Designing a minibinder against a DUF4143 domain

The surface this binder covers is mostly helical, with exposed leucines and a tryptophan bordered by polar side chains and a loop. It belongs to a DUF4143 domain-containing protein from Bacteroidales.

The target sequence: MLLENLVAIQLFRIYGHDFDNGRVFFYHDGYEVDFYIPDDELAIQVSCSLRDEETRKRETEALQKLPHRLSCRRRLILTYDEEETISDKHGTIEVLPVWKWLLEVTQ

The starting binder, 84 residues long: MTVEERAERLRAARARLGDLLPGSDSIIAGAASLSDDELDRLRDVGAIMLRDIERENPGALTEEDVRDYLDALAEFVEAVKASR

A model of the two together, with the target as the first chain:
């Protein structure tokens, strides 16, 4: 099943526990970005693998379009076991295995 | 422990962990770059991932499977720390 559900649970633990709902968003307007966190200017795509070229293109292009609409300080693709840095005109997109991301966000 | 004994411990811990869940290879490959503090927190990360597997696949993991994985992860963490 999907890493997206695991990621959502952790994001709501971090950001959605406070009084102000609306700290974690789904972006959907011609393309999709799974999570956007305005407070950190953080965009996250979740995909078990980027080995499929159509999937890789869709996930990467969405994160390349998003900075035209929303401020992005960090753009992540969370995967099961892939790690990569993708450079573009907006900076970098980090591809991380979800276990590394979990180390960053849990204590 | 001797250098040889620590190396054997690490090899055995890698093999055990790799046999238990298909995604462990990424953790095993990346562990060398983690601080001791990050290694200690990796146990909690393992528990989170197991809870996700159980939630998405009810009945896929027995209590023994969960215990075996967490024990293997704990031993792997200690073996990596001991090798430094």

At the outset, the binder's third helix lies across the target's Leu6, Trp99, Leu102 and Leu103, while its second helix meets the target's Asp81 and Trp99. Each variant alters the binder, building on the running best, which is initially the starting design. All structures here are modeled, and every effect on binding is predicted rather than measured.

1. The binder's Pro22 grazes the target's Tyr80, while its Arg41 hydrogen-bonds to the backbone of target Leu103 and Thr106 and rests against Gln107. Is P22S+R41M predicted to bind less well than the running best? Yes, far weaker binding is predicted. No reliable pose emerges. Methionine cannot replace arginine's hydrogen bonds and serine may loosen the loop, so either could be responsible.

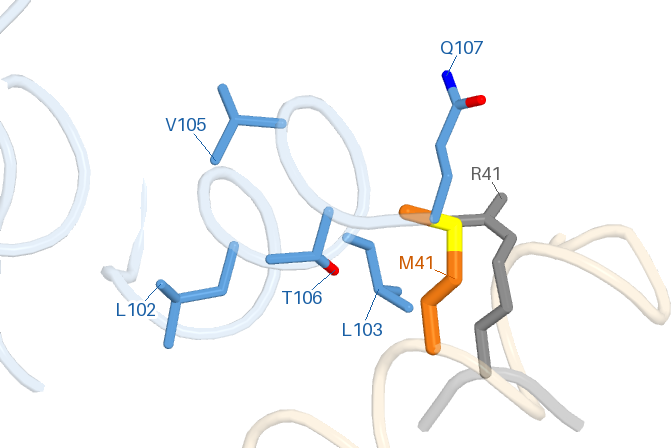
R41M overlaid on the earlier pose near target Leu103, Thr106 and Gln107, with the old side chain gray, the new one orange and target residues blue. The close-ups each come from a single predicted structure, whose polar contacts are dashed; the text follows the consensus of the predictions, so the two can differ.

2. The binder's Gly23 brushes the target's Tyr80, and its Ile27 sits against target Trp99. How would a version differing only by G23P+I27M compare? Its predicted affinity is higher, making it the running best. Pro23 lies against target Tyr80 and Asp81, Met27 keeps the tryptophan contact, and binder Ser26 gains hydrogen bonds to Asp81. Proline may stiffen the loop helpfully, though the credit cannot be divided.

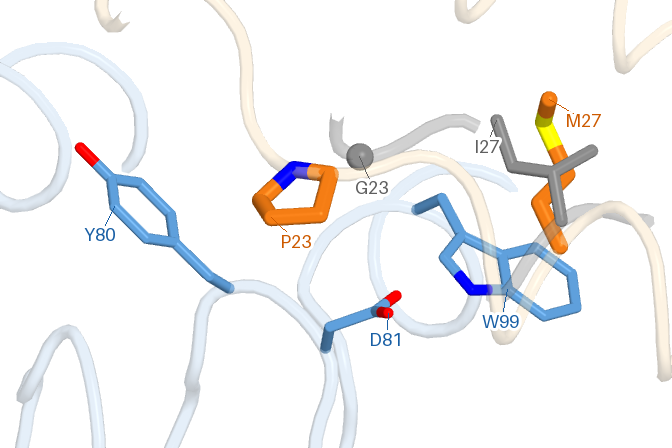
G23P+I27M beside target Tyr80, Asp81 and Trp99.

3. Binder Pro22 now rests on target Tyr80, and binder Glu56 hydrogen-bonds to target Asn5. How should we characterize P22A+E56R? Predicted binding is severely impaired. The model cannot place the binder with confidence. Losing the proline ring, reversing the charge at 56, or both may be the cause.

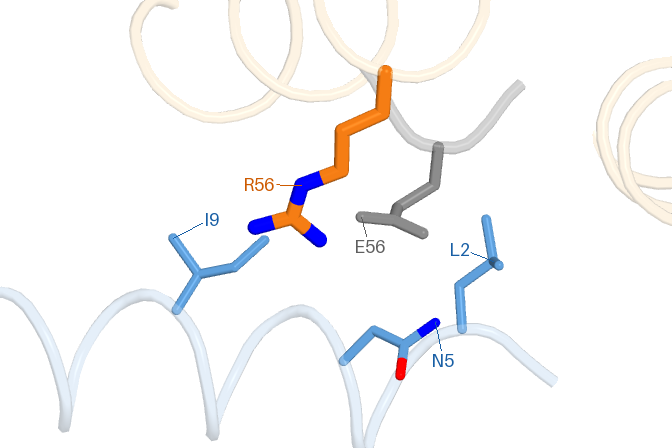
E56R overlaid on the earlier pose near target Leu2, Asn5 and Ile9.

4. Binder Arg41 bonds to the backbone of target Leu103, while binder Asp52 touches target Ile9 and hydrogen-bonds to Gln10. Is R41Y+D52E an upgrade? No, it is predicted to be a large downgrade. The binding arrangement becomes uncertain. Tyrosine may lack arginine's flexible reach, and the longer glutamate may misplace its charge.

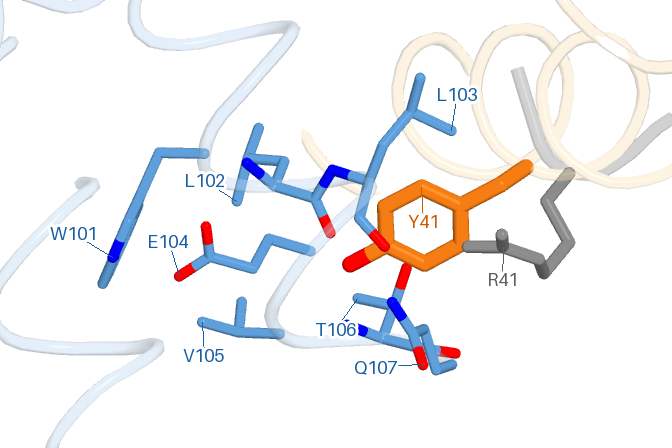
R41Y overlaid on the earlier pose near target Leu103 and Gln107.

5. Binder Leu20 has no lasting target contact, while binder Asp25 makes a backbone hydrogen bond with target Asp81, despite their matching charges. Is L20G+D25E predicted to be a stronger or weaker binder? Much weaker, by prediction. No convincing complex forms. Glycine might leave the loop too floppy, but the contacts do not settle it.

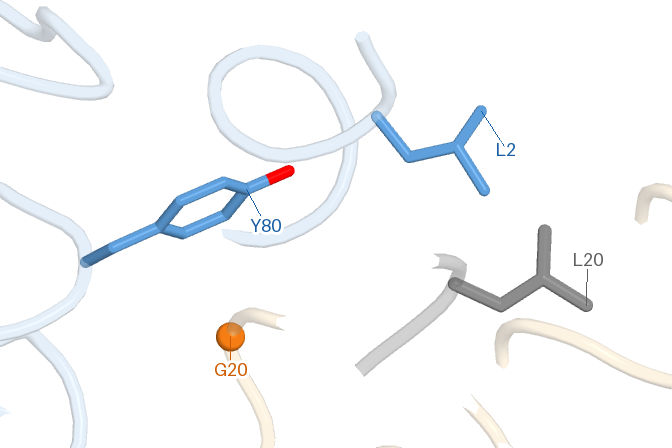
L20G overlaid on the earlier pose near target Leu2 and Tyr80.

6. Binder Val45 nestles among target Trp99, Leu102 and Leu103, whereas binder Asn57 makes no consistent contact. Is V45F+N57L expected to bind less well? Yes, far weaker binding is expected. The model finds no dependable placement. Phenylalanine may be too bulky for valine's niche, although N57L could contribute.

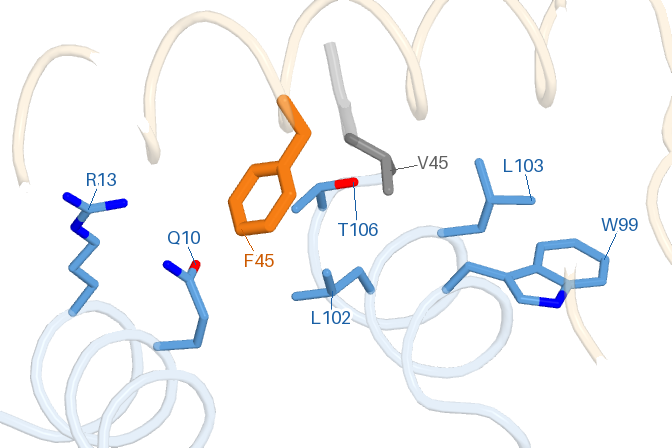
V45F overlaid on the earlier pose near target Trp99, Leu102 and Leu103.

7. Ala74 and Val77, in the binder's fourth helix, have no steady hold on the target. Imagine making only A74S+V77A: how would predicted affinity compare? It is predicted to rise, and both changes carry forward. Neither new residue engages the target, but binder Ile48 regains a contact with target Leu102 and binder Met49 reaches target Trp99. The effect is presumably indirect, perhaps through helix packing.

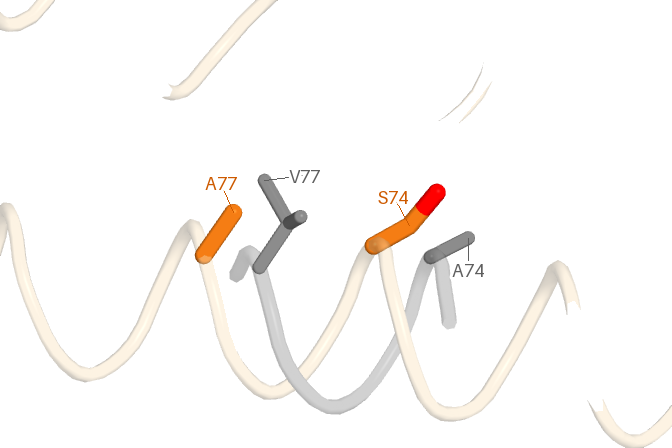
A74S+V77A, with no target residue close enough to draw.

8. Binder Glu38 skims target Leu103, and binder Val45 still meets target Trp99, Leu102 and Leu103. What is the outcome of E38R+V45L? Modeled binding is badly impaired. There is no trustworthy pose. Even leucine may crowd position 45, though the charge reversal at 38 clouds that inference.

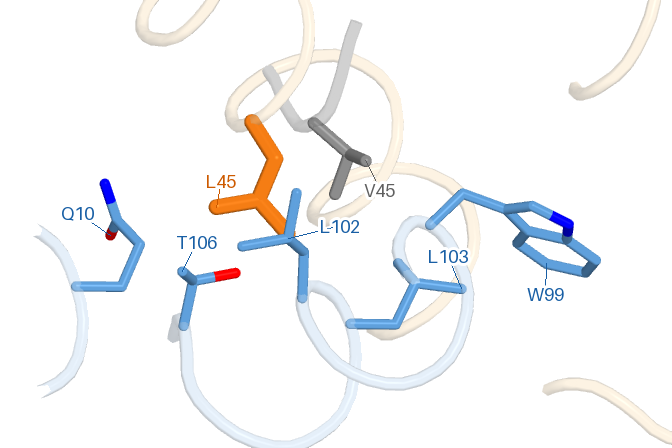
V45L overlaid on the earlier pose near target Trp99, Leu102 and Leu103.

9. Binder Arg41 bonds to target Leu103's backbone, and binder Glu56 touches target Met1 and bonds to Asn5. Is R41T+E56F an upgrade? No, a steep downgrade is predicted. The binder shifts: Thr41 touches target Leu103 without the hydrogen bond, Phe56 finds no stable partner, and binder Ser26 loses contacts with target Asp81. Removing polar anchors from both ends of the third helix plausibly lets it slide.

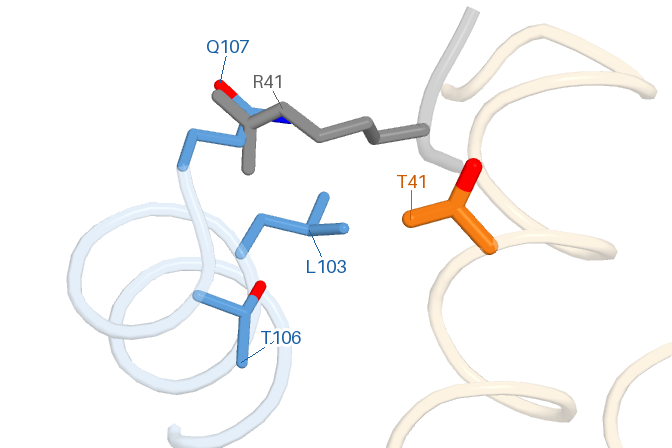
R41T beside target Leu103, Thr106 and Gln107.

10. The binder's Leu34 covers target Trp99 and Leu103, and its Asp52 touches target Leu6. Is L34E+D52H expected to make a stronger or weaker binder? A far weaker one, in the model. The binder moves, neither new residue keeps a contact, and binder Ser26 loses its bonds to target Asp81. A charge probably suits that greasy patch poorly, though histidine may share the blame.

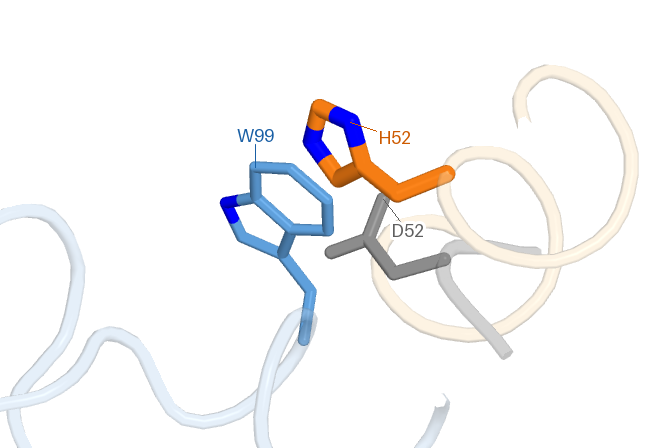
D52H near target Trp99, with the old binder laid onto the new pose.

11. Binder Ala47 has no regular target partner, and binder Asp52 leans on target Leu6. Is A47E+D52Q predicted to bind less well? No, better binding is predicted, and this becomes the running best. Gln52 reaches target Asn5 as well as Leu6, while Glu47 makes no steady contact. A longer, neutral side chain may suit this partly hydrophobic edge, but D52Q is not tested alone.

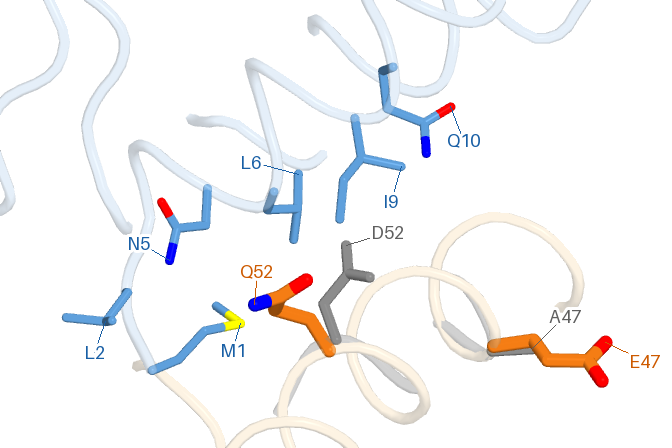
A47E+D52Q with target Asn5, Leu6 and their neighbors.

12. Binder Glu38 now lies against target Leu103, and binder Glu56 against target Leu2. How would a version with E38P+E56P compare? Its predicted affinity is far lower. No credible pose is found. Proline lacks a backbone NH, so either change could distort the third helix.

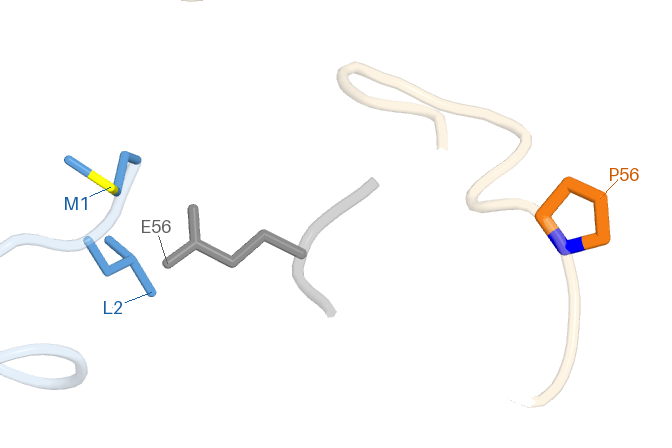
E56P overlaid on the earlier pose near target Met1 and Leu2.

13. The binder's Met27 presses on target Trp99, and its Glu56 on target Leu2. How does M27T+E56N fare? Predicted binding is impaired. Asn56 keeps the leucine contact, but Thr27 only grazes the tryptophan. Thinner hydrophobic coverage is a plausible cause, as is the lost charge at 56.

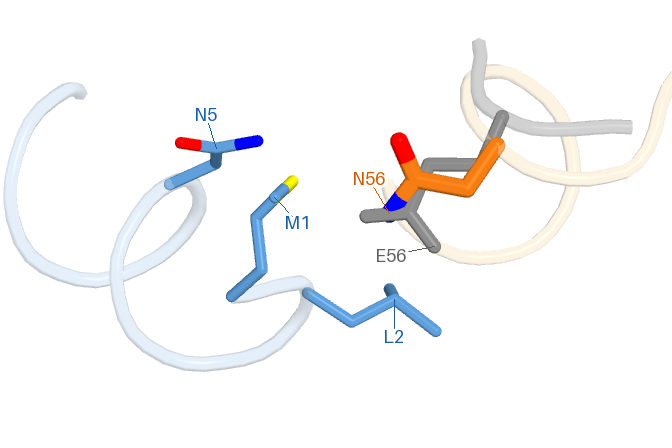
E56N beside target Met1, Leu2 and Asn5.

14. Binder Ser26 hydrogen-bonds to target Asp81 and Trp99, and binder Arg41 to target Leu103's backbone. Is S26G+R41W an upgrade? No, it is a major predicted downgrade. The model settles on no clear pose. Glycine removes a bonding hydroxyl and tryptophan replaces a flexible, charged arm with a rigid ring, so both anchors may suffer.

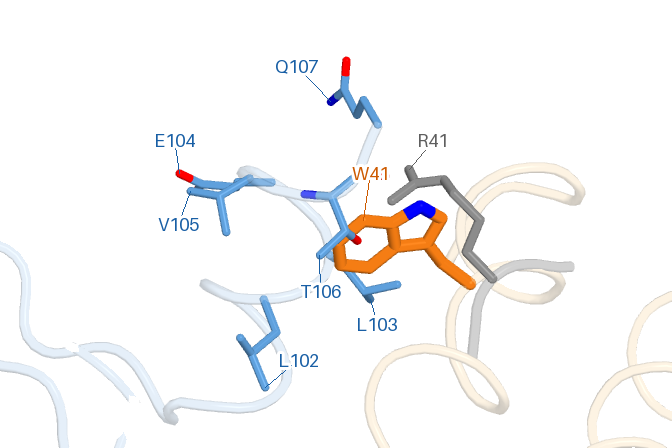
R41W overlaid on the earlier pose near target Leu103 and Gln107.

15. Binder Ser26 bridges target Asp81 and Trp99, with binder Met27 against the same tryptophan. Is S26N+M27L predicted to be stronger or weaker? Neither: predicted binding is comparable, and the running best stays. Asn26 bonds to target Trp99 and the backbone of Asp81 and touches Pro97, while Leu27 still covers Trp99. Each replacement seems to do its predecessor's job.

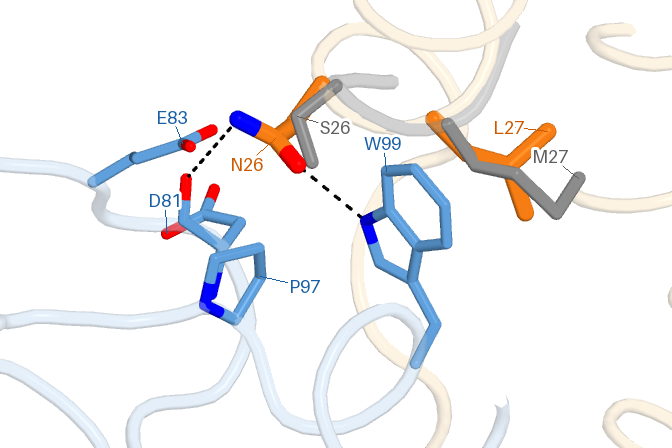
S26N+M27L beside target Asp81, Pro97 and Trp99.

16. Ser24, in the binder's second helix, has no persistent target contact. Is S24V expected to bind less well? No, better binding is expected, and the change is kept. Val24 only brushes target Asp81, and binder Met49 loses its contact with target Leu6. This single change earns the credit, but the contacts do not explain why.

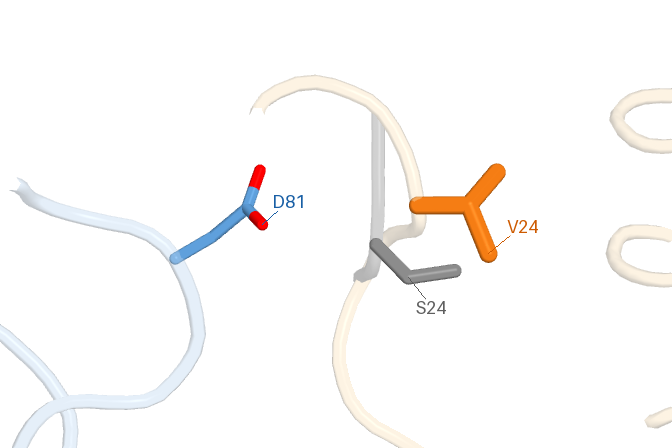
S24V beside target Asp81.

17. Binder Asp25 sits near the like-charged target Asp81, and binder Met49 touches target Met1. How would a version with D25E+M49F compare? Predicted affinity is roughly unchanged, so neither change is kept. Glu25 makes a backbone hydrogen bond with target Asp81, and Phe49 reaches target Leu6, Val98, Trp99 and Leu102. Broader contact need not help. Tolerance of D25E here also casts suspicion on L20G in variant 5, though the surrounding sequence differs.

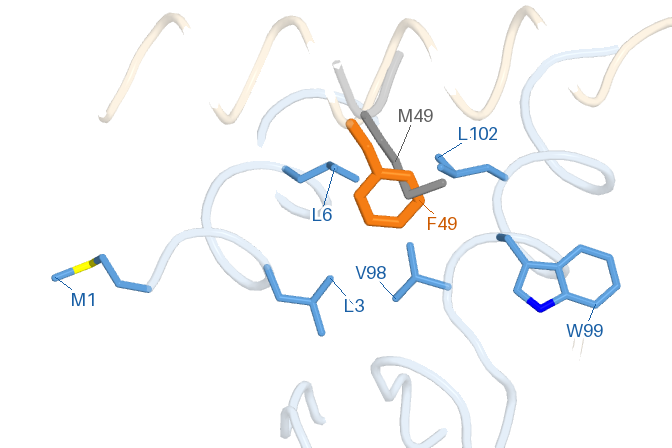
M49F beside target Leu6, Val98, Trp99 and Leu102.

The overall best is variant 16, carrying G23P+S24V+I27M+A47E+D52Q+A74S+V77A. Its interface is modeled with confidence, and it is predicted to bind far better than the starting design.

Its sequence: MTVEERAERLRAARARLGDLLPPVDSMIAGAASLSDDELDRLRDVGEIMLRQIERENPGALTEEDVRDYLDALSEFAEAVKASR

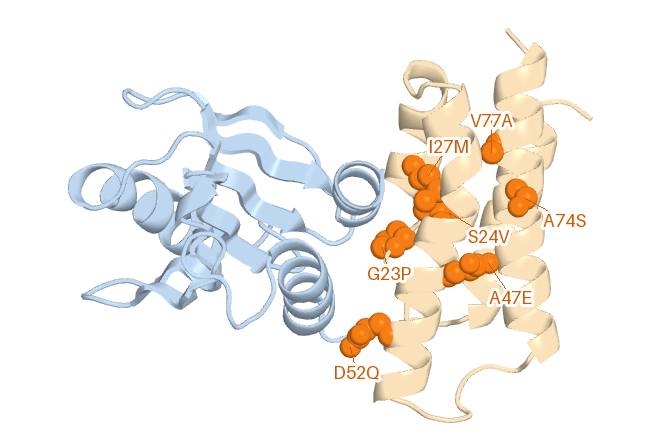
The final complex, with the target pale blue, the binder pale orange and side chains that differ from the start as orange spheres.

What does this target want? The predictions favor hydrophobic cover for its Trp99, Leu102 and Leu103, supplied by binder Met27, Leu34, Leu42, Val45 and Ile48. Valine appears to be the size to keep at 45, while 27 accepts isoleucine, methionine or leucine.

Around that core, they favor binder prolines at 22 and 23 against the target's Tyr80 and Asp81 loop, followed by Val24. They also favor serine or asparagine at binder position 26 to bond with target Asp81 and Trp99, and arginine at 41 to reach target Leu103's backbone. Neutral Gln52 and acidic Glu56 on the binder suit the target's N-terminal end, around Met1, Leu2 and Leu6.

The predictions argue against replacing binder Pro22, Arg41 or Glu56, enlarging Val45, putting a charge at 34, or introducing glycine at 20 or 26 or proline into the third helix. Each warning comes from paired changes, so the blame on any one position remains an inference.